Q: A tryptophan sits in a loop one residue from the end of this target, a WYL domain-containing protein from Enterobacterales, or possibly one domain of it. The binder is a nanobody.

Target sequence: MNVRLNGLISGLVSYRYALDGRPLRRYPMEQQAQIITDWYILNTHGYIAWCTLKERGNITLDGDTTESVIRSQYQKTLQNFPWR

Starting nanobody: EVQLVESGGGLVQPGGSLRLSCAASGRTSSIFALAWYRQAPGKGRELVAGIKIDGSTNYADSVKGRFTISRDNAKNTLYLQMNSLRPEDTAVYYCAAEDLGLILAFLFSGEDYDYWGQGTLVTVSS

Modelled complex:
């Protein structure tokens, strides 16, 4: 596949975000989609794939990209997602 | 499509234990979360426990310390170990799976696209 996962998310490449302790619902909707997708990639394809996409500009997280840090930050941000 | 089949329900005395299983089959590659919900007669469906692909879990307060959710990724099977069962745990227990594509559509549209099993009855009675 190209640098993007599929055609559905190819338009999201420019939505920068920071994982600053806000719950997912507090983010603008486009950032929510980016956060969920980037988290999914991290947990299905691993950290090296995540970093490759970050370097290419497909993942737009600002801040510390240390693996343990981002896993903790994503988990906190998504702790209530998708539970009802 | 994803199919979910629950098993392991039954009649048990208060204080007893049961282990529920949920076998997932079909196109499971985009499933990012699995959960157990329950519904007692005359009540709404409630989350019991959930587990995500990052390993994180969520438990209803009423079951914390008594129930443990786990999954076997190789077998595509979700488990619920239920200990110290109480009469108020009596319910039909449902397995549910959350799909990435469906949840993103739900996020923008508000529609519910979760996959559900048919349920397994747990009765806790003397």
């Amino acid at each position: 596949m190209n640098v993007r996962l599929n055609g559905l998310i190819s338009g999201l490449v420019s939505y920068r975000y920071a994982l600053d302790g806000r719950p997912l619902r507090r983010y603008p909707m486009e950032q929510q989609a980016q956060i969920i997708t980037d988290w999914y990639i991290l947990n299905t394809h691993g950290y090296i794939a995540w970093c490759t996409l970050k370097e290419r500009g497909n993942i737009t997280l600002d801040g510390d990209t240390t693996e343990s840090v981002i896993r903790s930050q994503y988990q906190k941000t998504l702790q209530n997602f998708p539970w009802r | 499509e994803v199919q979910l089949v629950e098993s392991g329900g039954g009649l048990v005395q208060p204080g007893g234990s049961l282990r529920l299983s949920c076998a997932a089959s079909g196109r499971t590659s985009s499933i990012f979360a699995l959960a157990w919900y329950r519904q007692a007669p005359g009540k709404g469906r409630e989350l019991v426990a959930g587990i995500k692909i990052d390993g994180s879990t969520n438990y209803a307060d009423s079951v914390k310390g008594r129930f443990t959710i786990s999954r076997d990724n190789a077998k595509n099977t979700l488990y619920l170990q239920m200990n110290s069962l109480r009469p108020e745990d009596t319910a039909v227990y449902y397995c549910a799976a959350e799909d990435l594509g469906l949840i993103l559509a739900f996020l923008f549209s508000g529609e519910d696209y979760d996959y559900w099993g048919q349920g397994t009855l747990v009765t806790v009675s003397s």

How do the two meet?

A: All structures and outcomes here are computed predictions, plausible but unconfirmed by measurement. Numbering runs sequentially along each chain, without an antibody scheme.

That tryptophan, Trp83, belongs to the target's tail, Phe81 to Arg84, which meets binder residues including Phe32, Ala33, Leu47, Lys52 and Glu98. On the target's helices, Trp39 and Tyr40 meet the binding loops CDR1 and CDR2, while Met29, Gln32 and Ala33 meet a hydrophobic stretch of CDR3.

Q: In the binder's CDR3, Asp114 forms a salt bridge with target Arg84. Does binding rise after changing aspartate 114 to glycine?

A: Yes, predicted binding rises, making this variant the incumbent, the best so far and the base for further substitutions. Gly114 has no steady target contact, so the contacts do not explain the gain. Glycine's flexibility may help the loop settle.

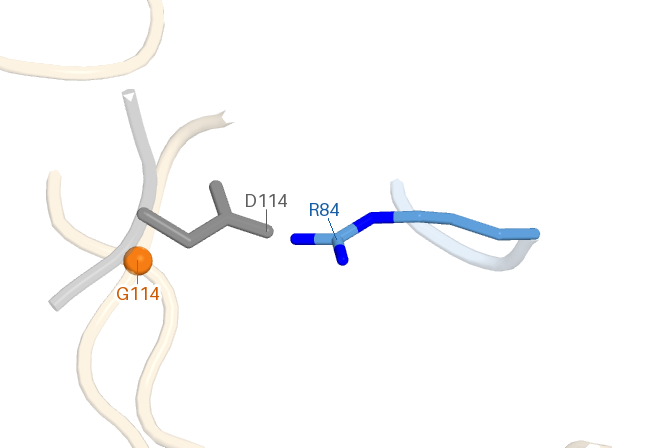
Aspartate 114 to glycine beside target Arg84, with the old side chain gray, the new residue orange and the target blue. Here and below, any dashes link polar atoms that lie close in one sampled model; the text counts only contacts that most of the models share.

Q: Binder Leu107 rests against target Met29 and Ala33, and binder Tyr113 grazes target Arg84. Does changing leucine 107 to phenylalanine, along with tyrosine 113 to phenylalanine, improve affinity?

A: No, predicted affinity drops sharply, and the incumbent stays. No reliable bound arrangement emerges. A rigid ring may crowd the helix, or the lost hydroxyl may matter, but neither substitution can be blamed alone.

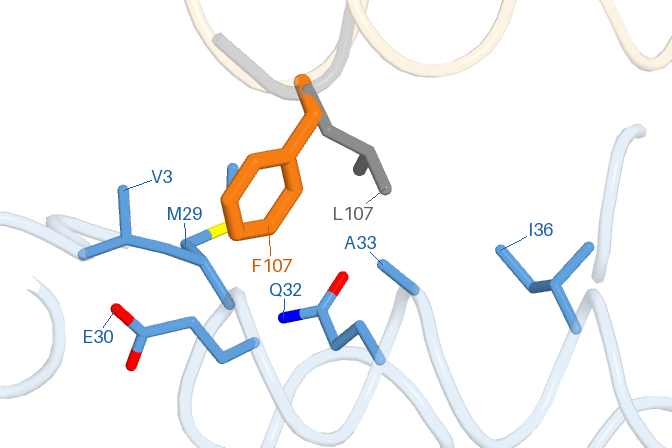
Leucine 107 to phenylalanine, overlaid on the earlier pose near target Met29, Gln32, Ala33 and Ile36.

Q: Binder Phe106 makes no lasting contact with the target. Does phenylalanine 106 to tyrosine tend to improve or spoil binding?

A: It is predicted to do neither, and is not kept. Tyr106 also stays clear, probably leaving its hydroxyl without a target partner, although binder Ile103 gains contact with target Pro82.

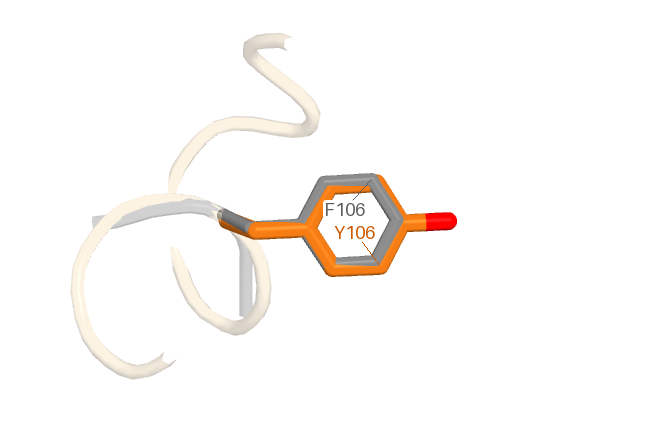
Phenylalanine 106 to tyrosine, with no target residue close enough to draw.

Q: In CDR2, Lys52 lies against target Trp39, Pro82 and Trp83 and hydrogen-bonds to the backbone of Leu78 and Phe81. How does lysine 52 to tyrosine look?

A: Poor: modelled binding deteriorates greatly, so lysine stays. The variant cannot be placed on the target with confidence. Lysine's slender chain can pass between rings and present an amine to backbone carbonyls, which a bulky tyrosine probably cannot imitate.

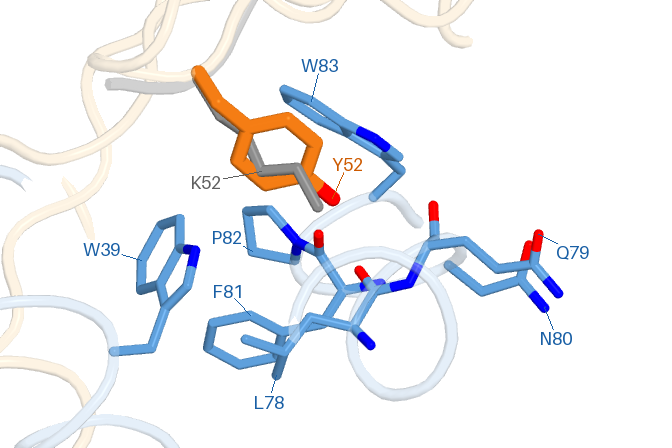
Lysine 52 to tyrosine, overlaid on the earlier pose among target Trp39, Leu78, Phe81, Pro82 and Trp83.

Q: Binder Leu34 brushes target Trp83, while binder Glu98 touches target Pro82 and forms a salt bridge with Arg84. Does a variant with leucine 34 to methionine and glutamate 98 to phenylalanine retain less affinity than the incumbent?

A: No, it is predicted to hold more, and both substitutions carry forward. Met34 still only brushes the target, whereas Phe98 sits against target Pro82 and Trp83. Binder Leu104 and Leu107 gain target Ile36, and binder Lys52 loses Pro82. An aromatic face may suit the tail's rings better than a charge does, though this pair alone cannot assign the credit.

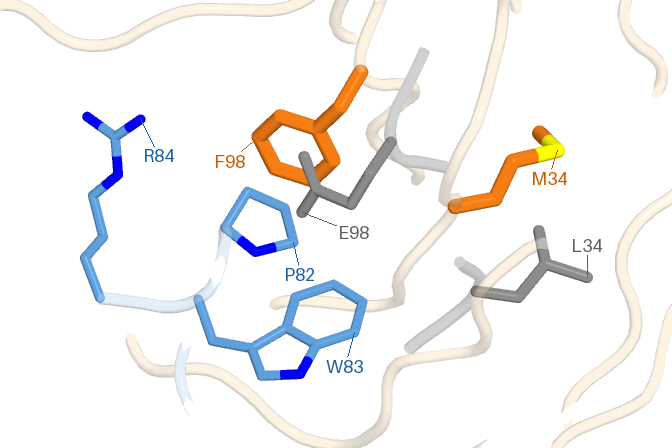
Glutamate 98 to phenylalanine and leucine 34 to methionine, with target Pro82, Trp83 and Arg84.

Q: In this new incumbent, Phe106 still has no steady target contact. Does binding rise with phenylalanine 106 to tyrosine now?

A: No, computed binding stays flat, and phenylalanine remains. Tyr106 again finds no partner. Binder Tyr113 gains a hydrogen bond to the backbone of target Pro82 and binder Leu107 reaches target Met29, but Leu104 and Leu107 release target Ile36, perhaps an even trade.

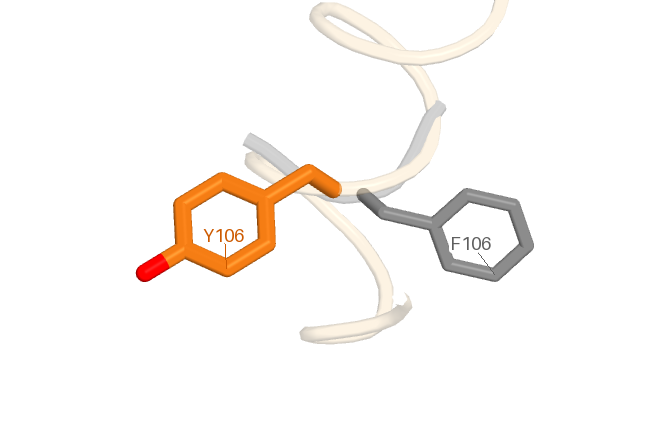
Phenylalanine 106 to tyrosine, with no target residue within drawing range.

Q: In CDR3, Ala105 lacks a steady contact and Phe108 leans on target Met29 and Gln32. Do alanine 105 to glycine and phenylalanine 108 to leucine together improve affinity?

A: No, predicted affinity is steady, and neither is kept. Gly105 stays off the target, and Leu108 keeps target Met29, which binder Leu107 now touches too. Binder Leu104 loses target Ala33 and Ile36. A smaller hydrophobic side chain seems adequate at 108, at least in this pairing.

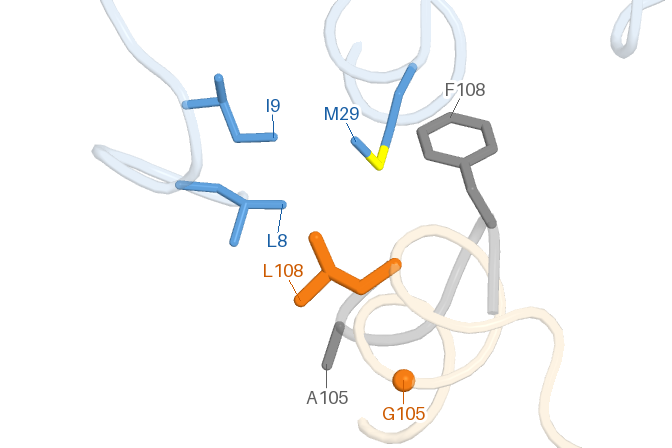
Phenylalanine 108 to leucine and alanine 105 to glycine near target Leu8, Ile9 and Met29, with the old binder overlaid on the new pose.

Q: Binder Leu104 nestles against target Ala33 and Ile36. Does leucine 104 to phenylalanine improve or spoil binding?

A: Neither, by the prediction, so leucine stays. Phe104 loses steady contact, but binder Ile103 picks up target Ile36, binder Phe106 reaches Phe81, and binder Lys52 regains Pro82. Hydrophobic neighbours in CDR3 seem able to cover for one another.

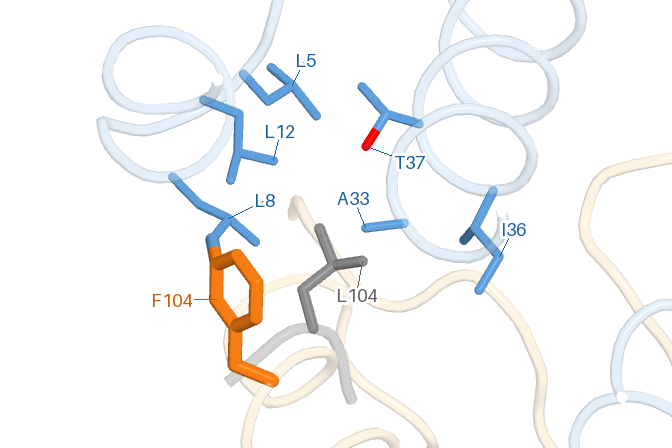
Leucine 104 to phenylalanine, with target residues including Ala33, Ile36 and Thr37.

Q: Leu100 in CDR3 lies against target Tyr40. How does leucine 100 to isoleucine look for binding?

A: Promising: predicted binding improves, and this becomes the incumbent. Ile100 touches the same tyrosine, so no new contact explains the gain. Branching nearer the backbone may steady the loop or fit the ring more closely.

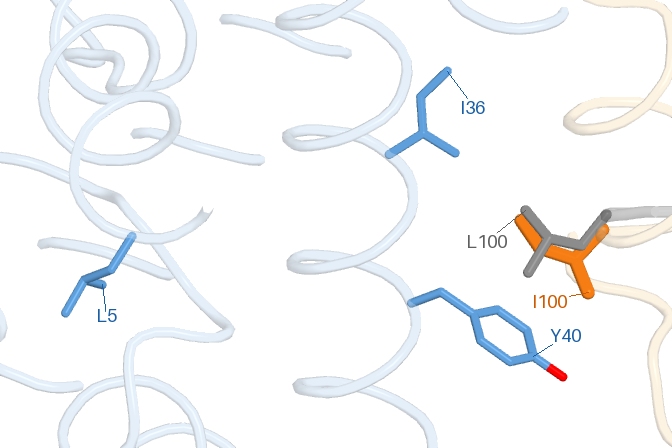
Leucine 100 to isoleucine, with target Leu5, Ile36 and Tyr40.

Q: Asp54 in CDR2 touches target Trp39 and Gln75, hydrogen-bonding to the first and, through its own backbone, to the second. Does the aspartate 54 to glycine variant retain less affinity?

A: Yes, it is expected to retain less, and is set aside. Gly54 merely grazes target Asn43. Losing those hydrogen bonds and the packing likely outweighs binder Lys52 regaining target Pro82.

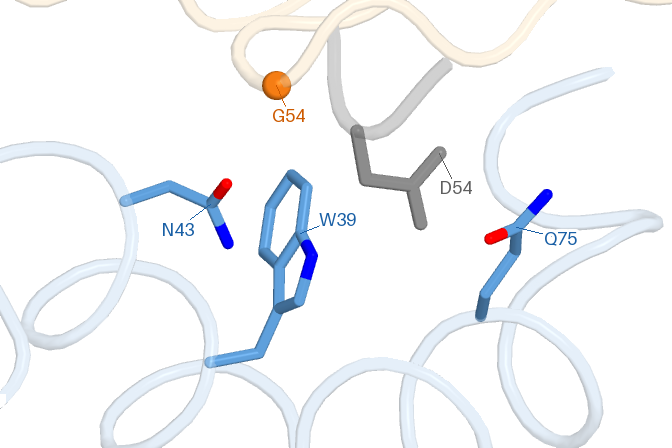
Aspartate 54 to glycine, with target Trp39, Asn43 and Gln75.

Q: Binder Phe98 covers target Pro82 and Trp83. Does binding rise if aspartate 54 to glycine comes with phenylalanine 98 to alanine?

A: No, predicted binding falls steeply, and the incumbent stands. Gly54 again just grazes target Asn43, and Ala98 has no steady contact. The fall exceeds that with Gly54 alone, suggesting that the ring at 98 supplies packing a methyl group cannot.

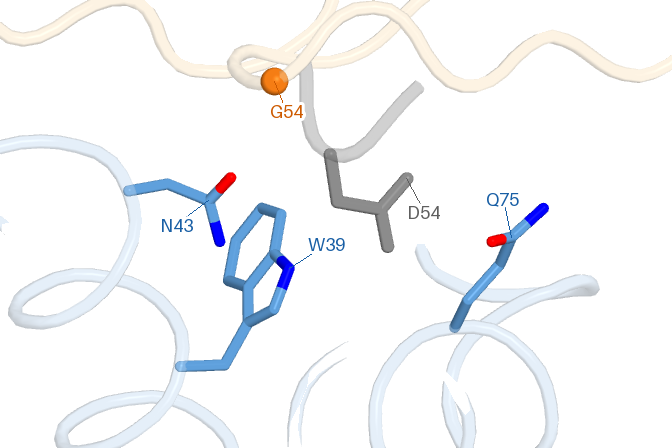
The aspartate 54 to glycine substitution of this pair, with target Trp39, Asn43 and Gln75.

Q: At that same contact with target Pro82 and Trp83, does phenylalanine 98 to isoleucine improve affinity?

A: No, computed affinity drops, so phenylalanine stays. Ile98 keeps Pro82 but misses Trp83. Binder Ala35 also loses Trp83, and binder Asp54 loses target Gln75, although binder Ser29 gains a backbone hydrogen bond to target Tyr40 and binder Lys52 regains Pro82. Hydrophobicity alone seems insufficient without the reach and flat face of a ring.

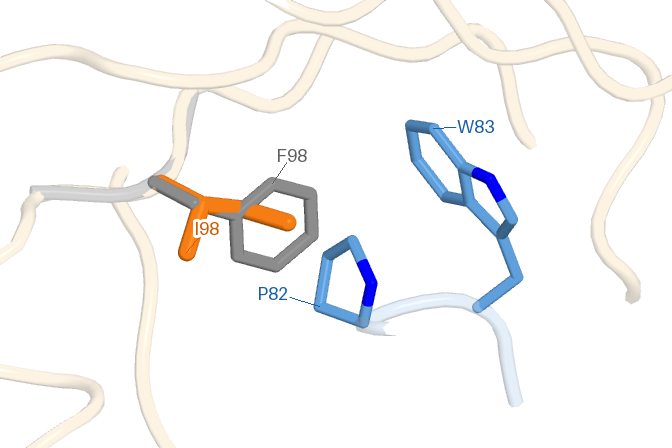
Phenylalanine 98 to isoleucine by target Pro82 and Trp83, with the old binder overlaid on the new pose.

Q: Binder Ala35 sits against target Trp83. Does alanine 35 to arginine tend to improve or spoil binding?

A: It is predicted to spoil it badly, and alanine remains. There is no trustworthy pose to inspect, but a long, charged side chain probably cannot fit where a methyl group meets the tryptophan.

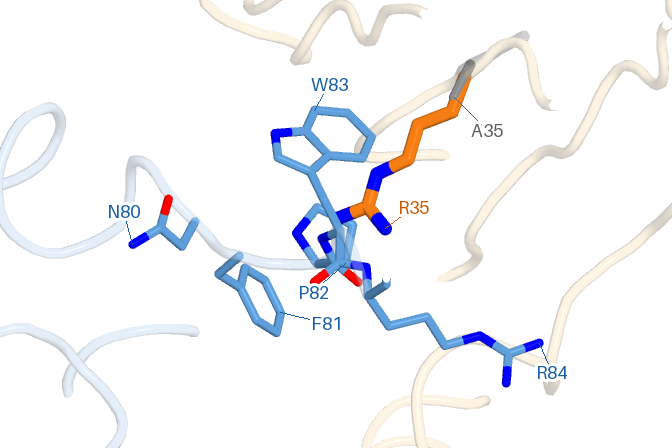
Alanine 35 to arginine, overlaid on the earlier pose beside target Asn80 through Arg84.

Q: Ser29 in CDR1 only skims target Tyr40. How does serine 29 to glycine look?

A: Unremarkable, with modelled binding about unchanged, so serine stays. Gly29 skims the same tyrosine, suggesting that the serine side chain adds little.

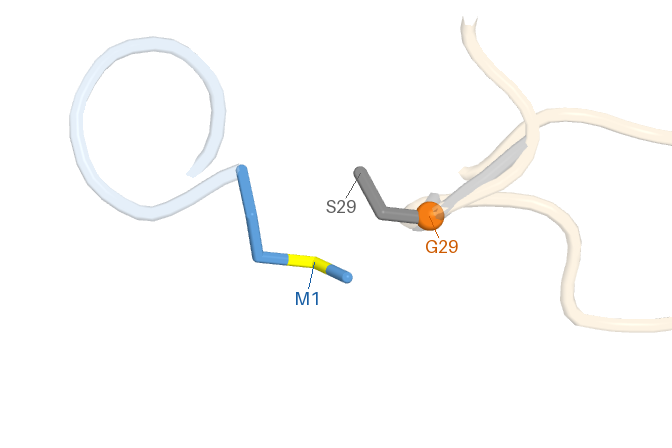
Serine 29 to glycine near target Met1, with the old binder overlaid on the new pose.

Q: At that same light contact, does the serine 29 to valine variant retain less affinity than the incumbent?

A: Yes, it retains less in the prediction and is dropped. Val29 still skims target Tyr40, and binder Asp112 even gains a salt bridge with target Arg84, so the contacts leave the loss unexplained. A branched side chain may disturb the shape of CDR1.

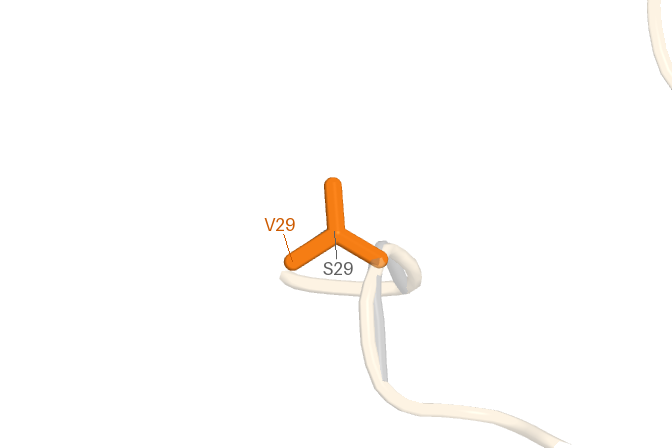
Serine 29 to valine, with the old binder overlaid on the new pose and no target residue near enough to draw.

Q: Binder Met34 has only a glancing contact with target Trp83. Does binding rise on reverting methionine 34 to leucine?

A: No, predicted binding stays flat, and methionine is retained. Leu34 touches just as lightly. This points to Phe98 as the source of the earlier joint gain.

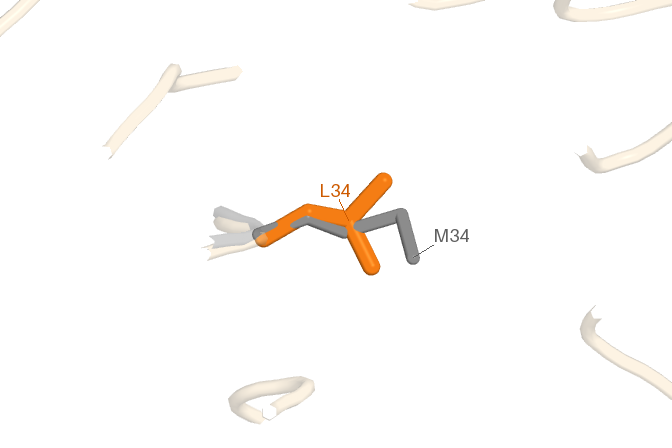
Methionine 34 to leucine, with no target residue close enough to show.

Q: With binder Ser29 skimming target Tyr40, and binder Phe98 on Pro82 and Trp83, do serine 29 to phenylalanine and phenylalanine 98 to methionine improve affinity?

A: No, predicted affinity drops sharply, and neither is kept. Phe29 has no steady contact, while Met98 keeps both partners. Binder Phe32 loses target Trp39, Tyr40 and Phe81. Binder Lys52 regains Pro82 and hydrogen-bonds to the backbone of target Gln79, and binder Asn58 hydrogen-bonds to Trp83, apparently without compensating. Bulk at 29 may dislodge CDR1, but the two effects cannot be separated.

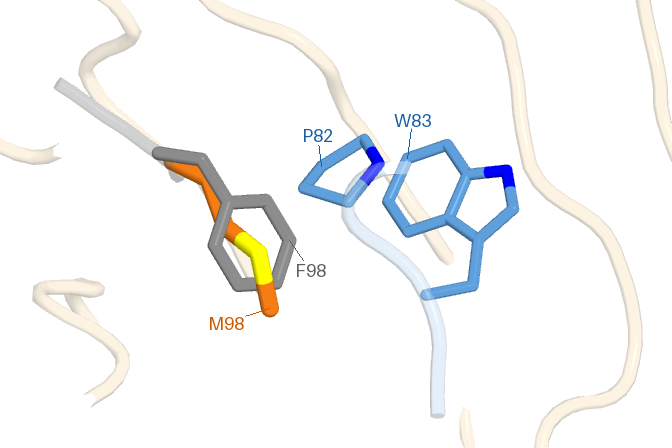
Phenylalanine 98 to methionine, with target Pro82 and Trp83.

Q: Which design comes out best overall?

A: The one combining aspartate 114 to glycine, leucine 34 to methionine, glutamate 98 to phenylalanine and leucine 100 to isoleucine. Its predicted binding is far better than the start's, and its interface is modelled with confidence.

Final nanobody: EVQLVESGGGLVQPGGSLRLSCAASGRTSSIFAMAWYRQAPGKGRELVAGIKIDGSTNYADSVKGRFTISRDNAKNTLYLQMNSLRPEDTAVYYCAAFDIGLILAFLFSGEDYGYWGQGTLVTVSS

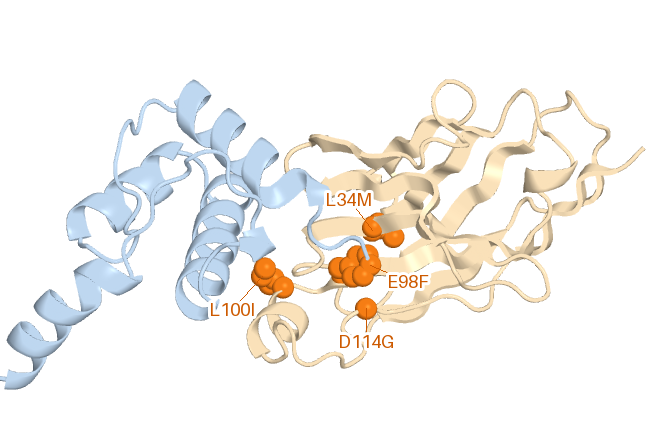
The whole final complex, with the target pale blue, the binder pale orange and side chains that differ from the start as orange spheres.

Q: What does this target want from a binder?

A: The predictions favor close packing around target Pro82 and Trp83, with an aromatic ring at binder position 98 and a small residue at 35. They favor binder Lys52 for hydrogen bonds to the target's backbone, and Asp54 for target Trp39 and Gln75. Against target Tyr40, isoleucine is preferred to leucine at 100, alongside binder Phe32 and Ile53, whose importance is inferred from contacts alone.

The hydrophobic CDR3 stretch tolerates modest changes at 104, 105, 106 and 108, and salt bridges to target Arg84 appear dispensable. In the binder, the predictions argue against tyrosine at 52, arginine at 35, glycine at 54, smaller aliphatic residues at 98, branching or bulk at 29, and paired phenylalanines at 107 and 113.